# Side-chain swaps in a minibinder against a Bacillaceae PTS IIA subunit

The surface covered by the binder was a patch of helices and loops, with nonpolar side chains bordered by polar and charged ones. It belongs to the IIA subunit of a mannose/fructose/sorbose family phosphotransferase system (PTS) from Bacillaceae. The 72-residue binder lay against it with two helices.

Target: MLEFKNLKGVGIEMKAIVVTTHGTLCKGLLETAEMMVGHLENTFSLSLDGEGITKFSESMDKLITDLKNNYDEILILCDLKGGSPYNESMKHFLLNQDVVKVVAGVNLPMFVEVYIQLQSVSLDELHKLAIETGQQSISN

Starting binder: DEEFESESDKEEKKKERKELQEIHKKLREEKRELWEELRRSGDKEERKEIKKEMRIIKYLILFLFFLIMALQ

The two are predicted to dock like this:
């Protein structure tokens, strides 16, 4: 059953979302989204906590490597441009620009829209959608 | 003409909220089943249809969440 699922190149594309943030912001965001839309298939998180940047970098490397075994493309949503989660994510983007895309400034509407559209649009379209939705959701 | 809720109106909203919560649960189960079907599918056109169905059900689940919140 799982072997049948792993038939890459049969014209089937699968994307994953990674939400990575300083502290537990990613966990709170995903818990809230789960209340709204149920179990979050294809969604992963990584928190930069008090264990330090070296361990975080190793965890991110392992996560991205493992995801490439099961997914063709990855969209990474970070909290802060220029922070360690963002910089580590950008390293993976720069090494695999057709596989990985990165967005900073994640918010709940951005994540929910990305999650809904995840497998229905191209990675480039999803990247643009994330930015547009996130920005348009900020209002008075 | 003010908006005043009677005890009978509160009881009706509570029943409607429970009914919507059951539908919300069933839709989440259907989404899980669609995901399992997608994982097993190797046919390009079948996968495309399942992905479309999953997108639609995700929007329905989200919409229903807000309806349930409105009945609190």
């Amino acid at each position: 059953m799982l072997e049948f699922k792993n038939l890459k190149g049969v014209g089937i594309e699968m994307k994953a979302i990674v939400v990575t943030t300083h502290g537990t912001l990613c966990k709170g965001l995903l818990e809230t989204a789960e209340m709204m839309v149920g179990h979050l298939e294809n969604t992963f998180s990584l928190s930069l906590d008090g264990e330090g940047i070296t361990k975080f970098s190793e965890s991110m490397d392992k996560l991205i490597t493992d995801l490439k075994n099961n997914y063709d493309e990855i969209l990474i949503l970070c909290d802060l441009k220029g922070g360690s989660p963002y910089n580590e994510s950008m390293k993976h983007f720069l090494l695999n620009q057709d596989v990985v895309k990165v967005v900073a400034g994640v918010n709940l509407p951005m994540f929910v829209e990305v999650y809904i559209q995840l497998q229905s649009v191209s990675l480039d379209e999803l990247h643009k959608l994330a930015i547009e939705t996130g920005q348009q959701s900020i209002s008075n | 003409d003010e908006e005043f809720e009677s005890e009978s109106d509160k009881e009706e909203k509570k029943k409607e909220r429970k009914e919507l919560q059951e539908i919300h649960k069933k839709l989440r189960e259907e989404k899980r089943e669609l995901w399992e079907e997608l994982r097993r599918s190797g046919d390009k056109e079948e996968r495309k249809e399942i992905k479309k169905e999953m997108r639609i059900i995700k929007y329905l689940i989200l919409f229903l969440f807000f309806l349930i919140m409105a009945l609190q």

All structures and effects described here came from computation, and none was measured at the bench. Each mutant was made from, and compared with, the best design up to that point, called the parent.

## W35S/R39W

Under W35S/R39W, interaction with the target was predicted to be strongly disfavoured. In helix 1 of the binder, W35 had packed against target M14, E41 and N42, while R39 lay near the like-charged target K5. The mutant had no reliable bound arrangement. Losing the broad indole ring may have been responsible, but so may the added bulk at 39.

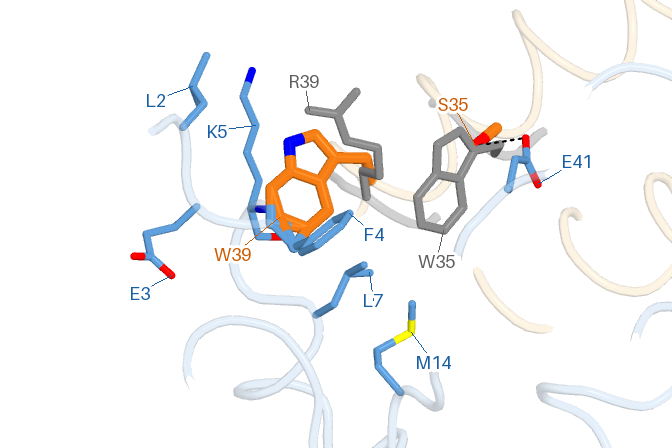
W35S/R39W near target F4, K5, L7, M14 and E41, with old side chains gray, new ones orange and target residues blue. Each close-up shows one of several predicted models, with close polar atoms joined by dashes; a bond that most other predictions lack is treated as absent in the text.

## E16L

The E16L mutant was the stronger predicted binder and became the parent. Neither side chain at this helix 1 position made lasting contact with the target, so the contacts do not explain the gain.

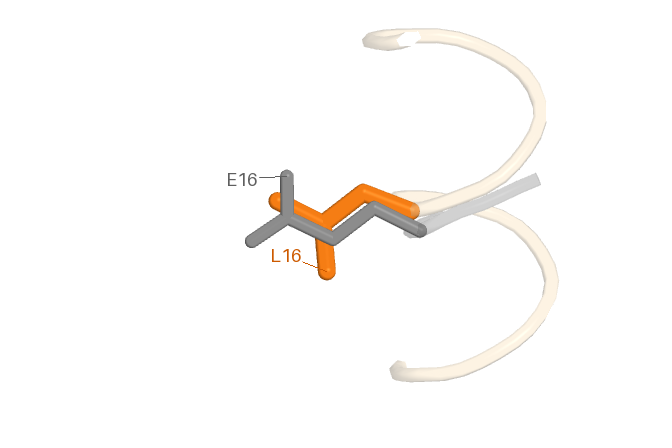
E16L, with no target residue near enough to be drawn.

## R39V/Y59R

With R39V/Y59R, the binder likely ranked above the parent, and both swaps were carried forward. V39 packed against target F4, which the arginine had only grazed. In helix 2, Y59 had hydrogen-bonded to target E113 and Q117; R59 instead formed a salt bridge with E113 and kept the packing on I116. Both changes made chemical sense, but their contributions could not be separated.

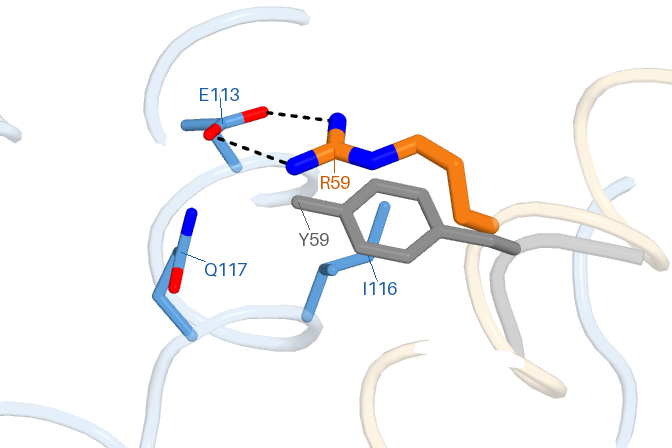
Y59R beside target E113, I116 and Q117.

## K58Q/L62M

K58Q/L62M made predicted binding much weaker, and no dependable complex emerged. In helix 2, K58 had hydrogen-bonded to the backbone of target Y115 and packed against Y115 and I116. L62 had rested on target M36, V37, V112 and I116. One swap removed a charge and the other reshaped a nonpolar contact; either could have done the damage.

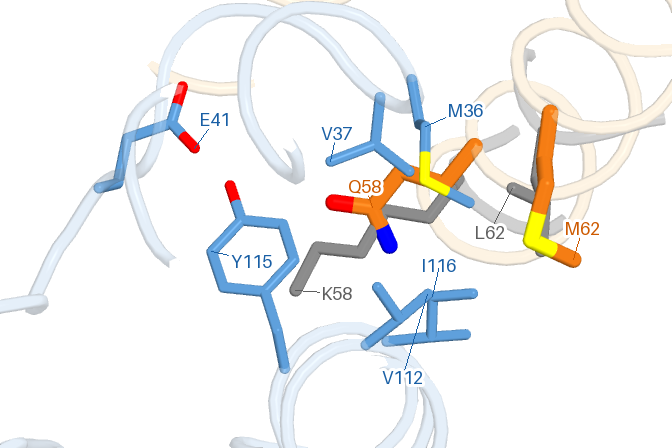
K58Q/L62M among target M36, V37, E41, V112, Y115 and I116.

## V39A/R55Y

Under V39A/R55Y, computed affinity held about steady, and the parent was retained. A39 gave up the packing on target F4 and only brushed K5 and N6. In helix 2, Y55 lay against target I116 and Q117, which R55 had hardly reached. The changes may have offset each other, or both may have mattered little.

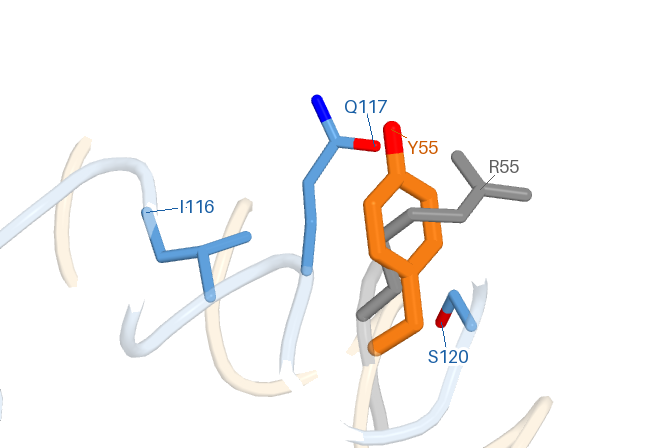
R55Y beside target I116, Q117 and S120.

## K58E

Under K58E, the modelled interaction was heavily disfavoured, with no credible binding mode. This swap isolated position 58. Glutamate cannot donate the hydrogen bond that lysine gave to the backbone of target Y115, and its negative charge would probably be repelled by target E41 nearby.

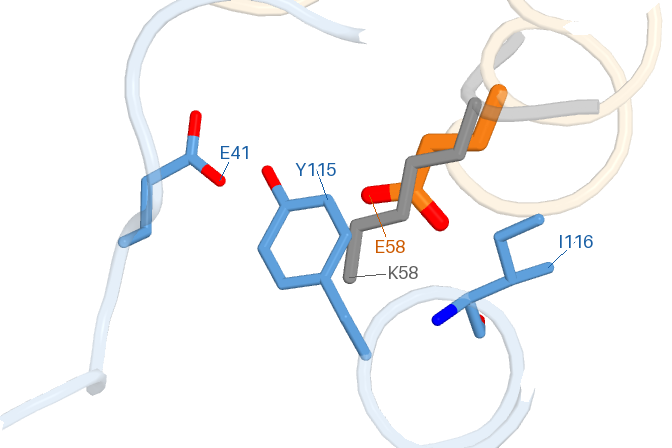
K58E laid onto the parent's pose, near target E41, Y115 and I116.

## R55E

The R55E mutant was neither clearly stronger nor weaker in prediction, and was not kept. E55 packed against target I116 and hydrogen-bonded to S120, residues that R55 had only skimmed. Tolerance of a charge reversal suggested that this position was a permissive edge of the interface.

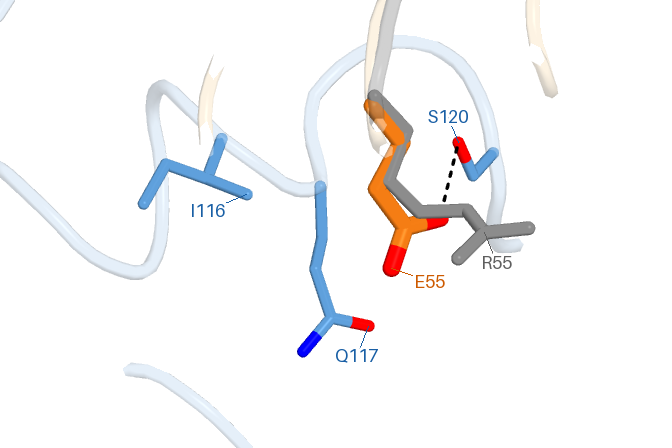
R55E beside target I116, Q117 and S120.

## F65M

With F65M, the binder likely ranked far below the parent. F65, in helix 2, had packed against target M35 and M36, whereas the mutant could not be placed on the target with confidence. Methionine is also nonpolar, so the site seemed to need the size or rigid, flat face of the ring.

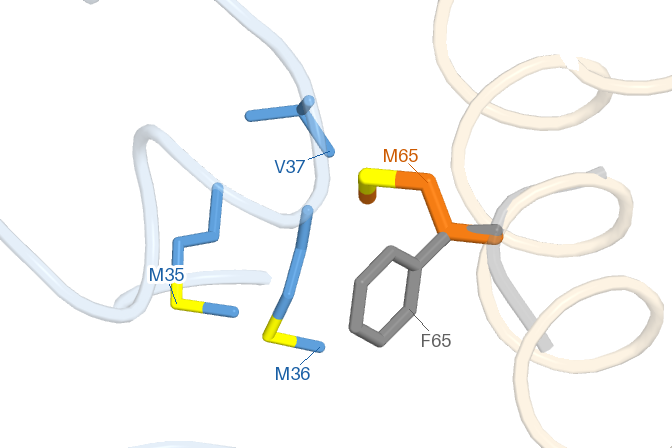
F65M laid onto the parent's pose, near target M35, M36 and V37.

## F65K

F65K made modelled binding much weaker, again without a trustworthy complex. Lysine removed the ring from target M35 and M36 and offered them a charged group, which is costly to bury. Since methionine had also fared badly, loss of the ring may have been enough.

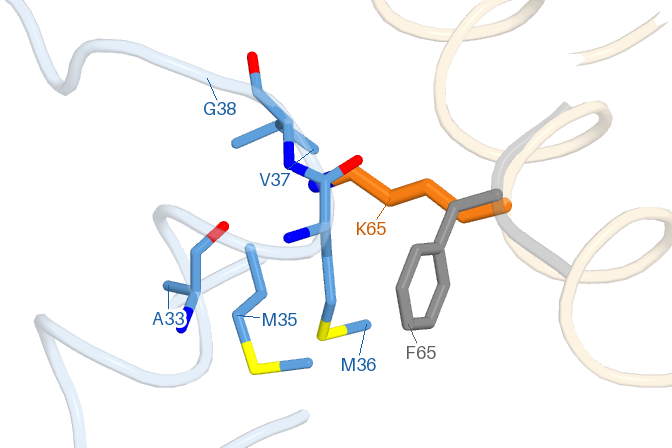
F65K laid onto the parent's pose, near target M35, M36, V37 and G38.

## K31N

Under K31N, predicted affinity fell sharply. From helix 1, K31 had formed a salt bridge with target E41 and hydrogen bonds to Y115 and the backbone of V37 and H39. The shorter, neutral asparagine managed only a hydrogen bond to E41. Binder K58 now paired with E41 and lost its bond to the Y115 backbone, so the swap appeared to unsettle both lysine sites.

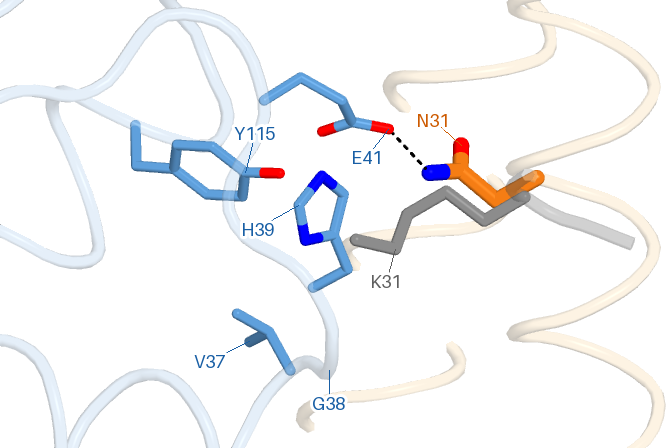
K31N among target V37, G38, H39, E41 and Y115.

## K58F

Under K58F, interaction was computed to be strongly disfavoured. The ring still packed against target Y115 and I116 but could not bond to the backbone. Elsewhere, binder R32 gained contact with target H39, L38 left target M14, and K51 moved its backbone hydrogen bond from target E13 to Q119. Packing at 58 apparently could not replace the lysine's amino group.

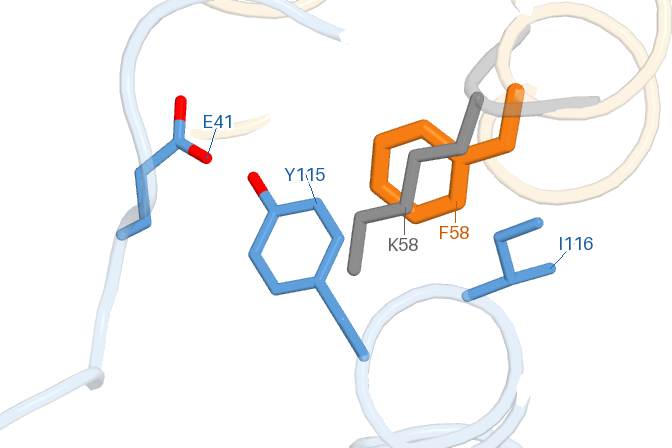
K58F beside target E41, Y115 and I116.

## I61L

The I61L mutant was the stronger binder in the models and became the parent. Both isomers packed against target V37 from helix 2. With leucine, binder W35 gained contact with target L7, while L62 lost contact with V37. Moving the side-chain branch outward may have let the helices settle more favourably.

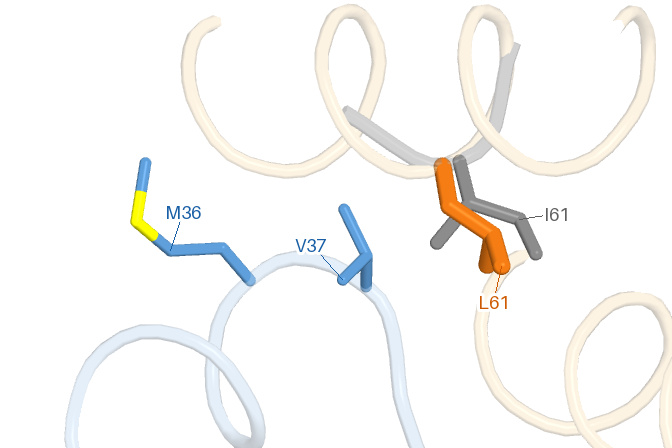
I61L beside target M36 and V37.

## R47Q/L62H

With R47Q/L62H, the binder likely ranked far below the parent, and it docked differently. Q47, in helix 2, lost the arginine's packing on target I12. H62 hydrogen-bonded to target E113, whereas leucine had lain on M36, V112 and I116. A polar ring plausibly suited that nonpolar patch poorly, although neither swap was tested alone.

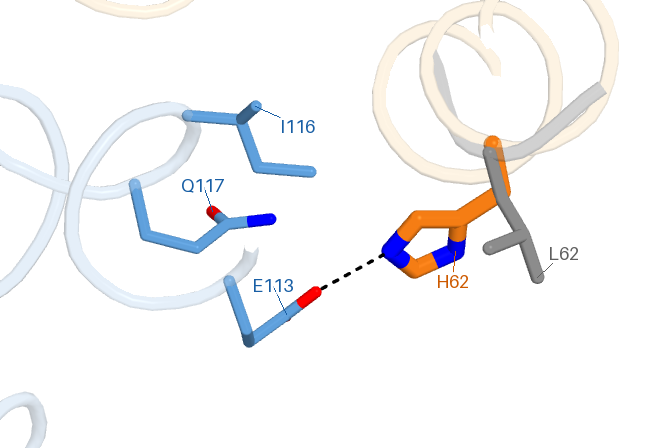
L62H near target E113, I116 and Q117, with the parent laid onto the new pose.

## K51I/F66W

K51I/F66W made little difference to predicted binding and was set aside. In helix 2, I51 kept the packing on target Q119 but lost the hydrogen bond to the E13 backbone, and W66 lost steady contact with target M36. New contacts may have compensated: binder K44 reached target G11 and I12, and R47 bonded to the L7 backbone.

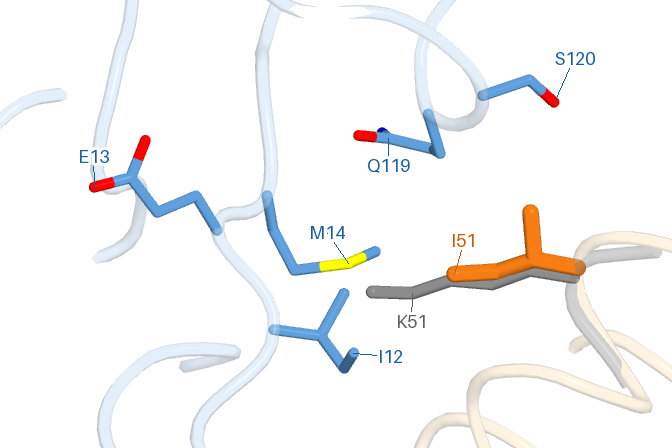
K51I among target I12, E13, M14, Q119 and S120.

## R47W/K58V

Under R47W/K58V, computed affinity dropped steeply. W47 spread over target I12, M14 and Q119, where arginine had touched only I12, and V58 packed against target V37, Y115 and I116. Yet the hydrogen bonds from 58 to the Y115 backbone and from binder K51 to the E13 backbone were gone. The result matched earlier losses of K58, though W47 may have contributed.

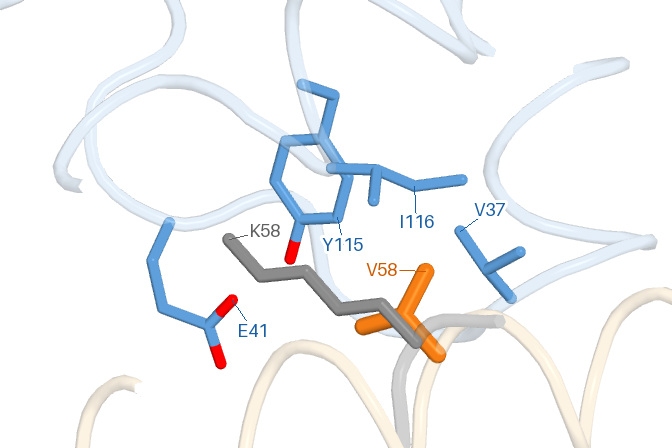
K58V beside target V37, E41, Y115 and I116.

## R47T/L61V

Under R47T/L61V, the predicted interaction was markedly disfavoured. The smaller side chains still touched the same target residues, I12 for T47 and V37 for V61. Binder L62 regained target V37, but W35 lost target L7 and R55 lost a hydrogen bond it had by then formed with target S120. The pair alone did not reveal which swap mattered.

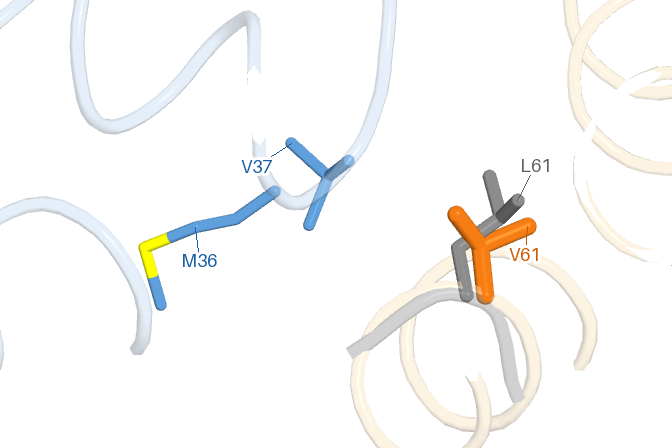
L61V beside target M36 and V37.

## L61V

The L61V mutant was much the weaker predicted binder, so this swap sufficed without R47T. V61 still touched target V37, but binder W35 lost target L7 and L62 returned to V37, as with isoleucine at 61. Valine and isoleucine both branch next to the backbone, and leucine's more distant branch probably fitted better.

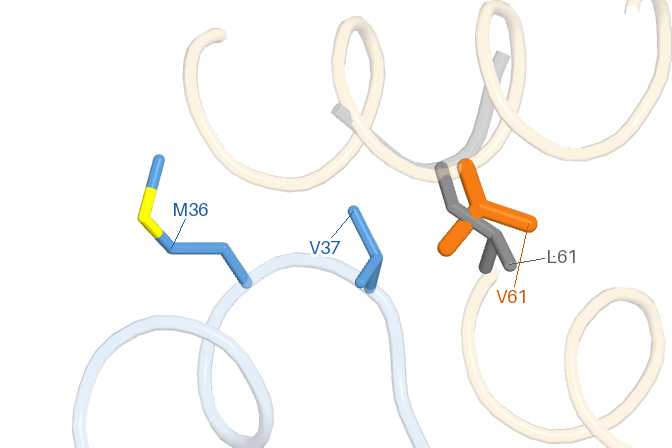
The single swap L61V near target M36 and V37.

## E46K

With E46K, the binder likely ranked alongside the parent, which was retained. Neither residue at this helix 2 position steadily touched the target, consistent with the tolerated charge reversal. Binder F66 lost its contact with target M36 at no evident cost.

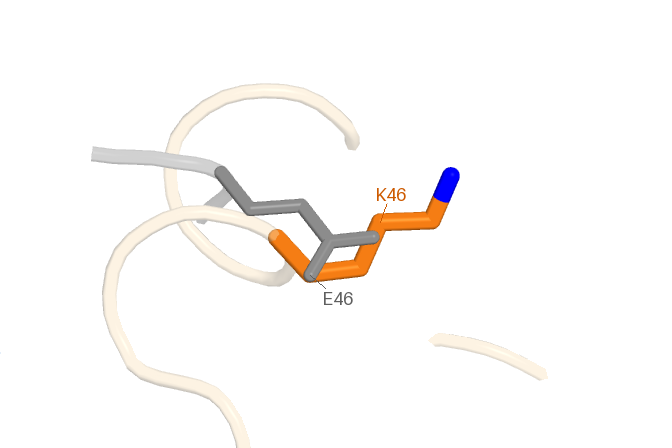
E46K, with no target residue close enough to be shown.

## E33R/K58L

E33R/K58L made predicted binding weaker. Position 33, in helix 1, had no steady target contact before or after. L58 packed against target V37, Y115 and I116 but lacked the backbone hydrogen bond, while binder W35 lost target L7 and F66 lost target M36. Removal of the lysine was the likelier cause, though E33R was never tested alone.

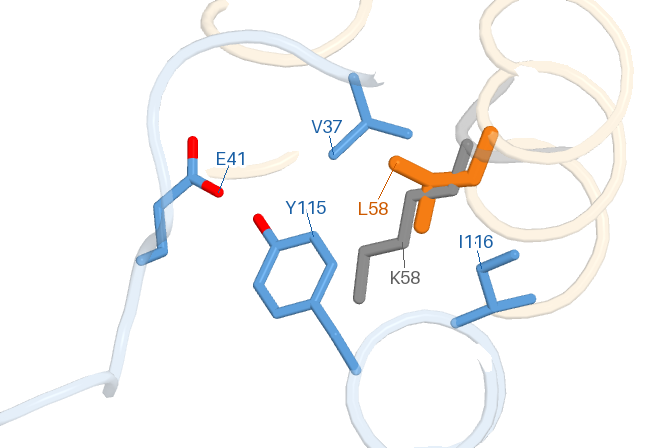
K58L beside target V37, E41, Y115 and I116.

## What the predictions favoured for this target

The best design carried E16L, R39V, Y59R and I61L. It was predicted to bind far better than the starting design, with a confidently modelled interface.

Final binder: DEEFESESDKEEKKKLRKELQEIHKKLREEKRELWEELVRSGDKEERKEIKKEMRIIKRLLLFLFFLIMALQ

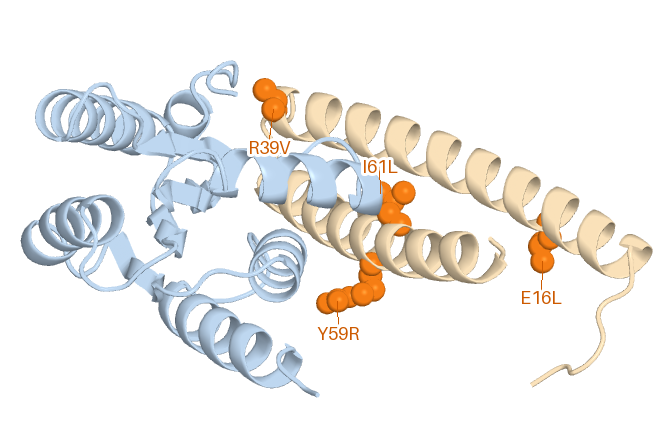
The final complex, with the target pale blue, the binder pale orange and the changed side chains as orange spheres.

The predictions favoured two binder lysines: K31, reaching target E41, Y115 and the backbone of V37 and H39, and K58, bonding to the Y115 backbone. Beside them, they favoured closely fitted nonpolar groups, with phenylalanine at 65 on target M35 and M36 and leucine at 61 on V37.

Support for other positions came only from paired swaps. It pointed to leucine at 62 on target M36, V112 and I116, tryptophan at 35 on L7, M14, E41 and N42, valine at 39 near the target's N terminus, and arginine at 59 opposite E113. Leucine at 16 helped for reasons the contacts did not show. Positions 46 and 55 tolerated charge reversal, and 51 and 66 could be changed together.

The changes to avoid were those that replaced either lysine, removed the ring at 65 or shortened the side chain at 61. In these models, extra nonpolar contact did not make up for losing a well-placed amino group.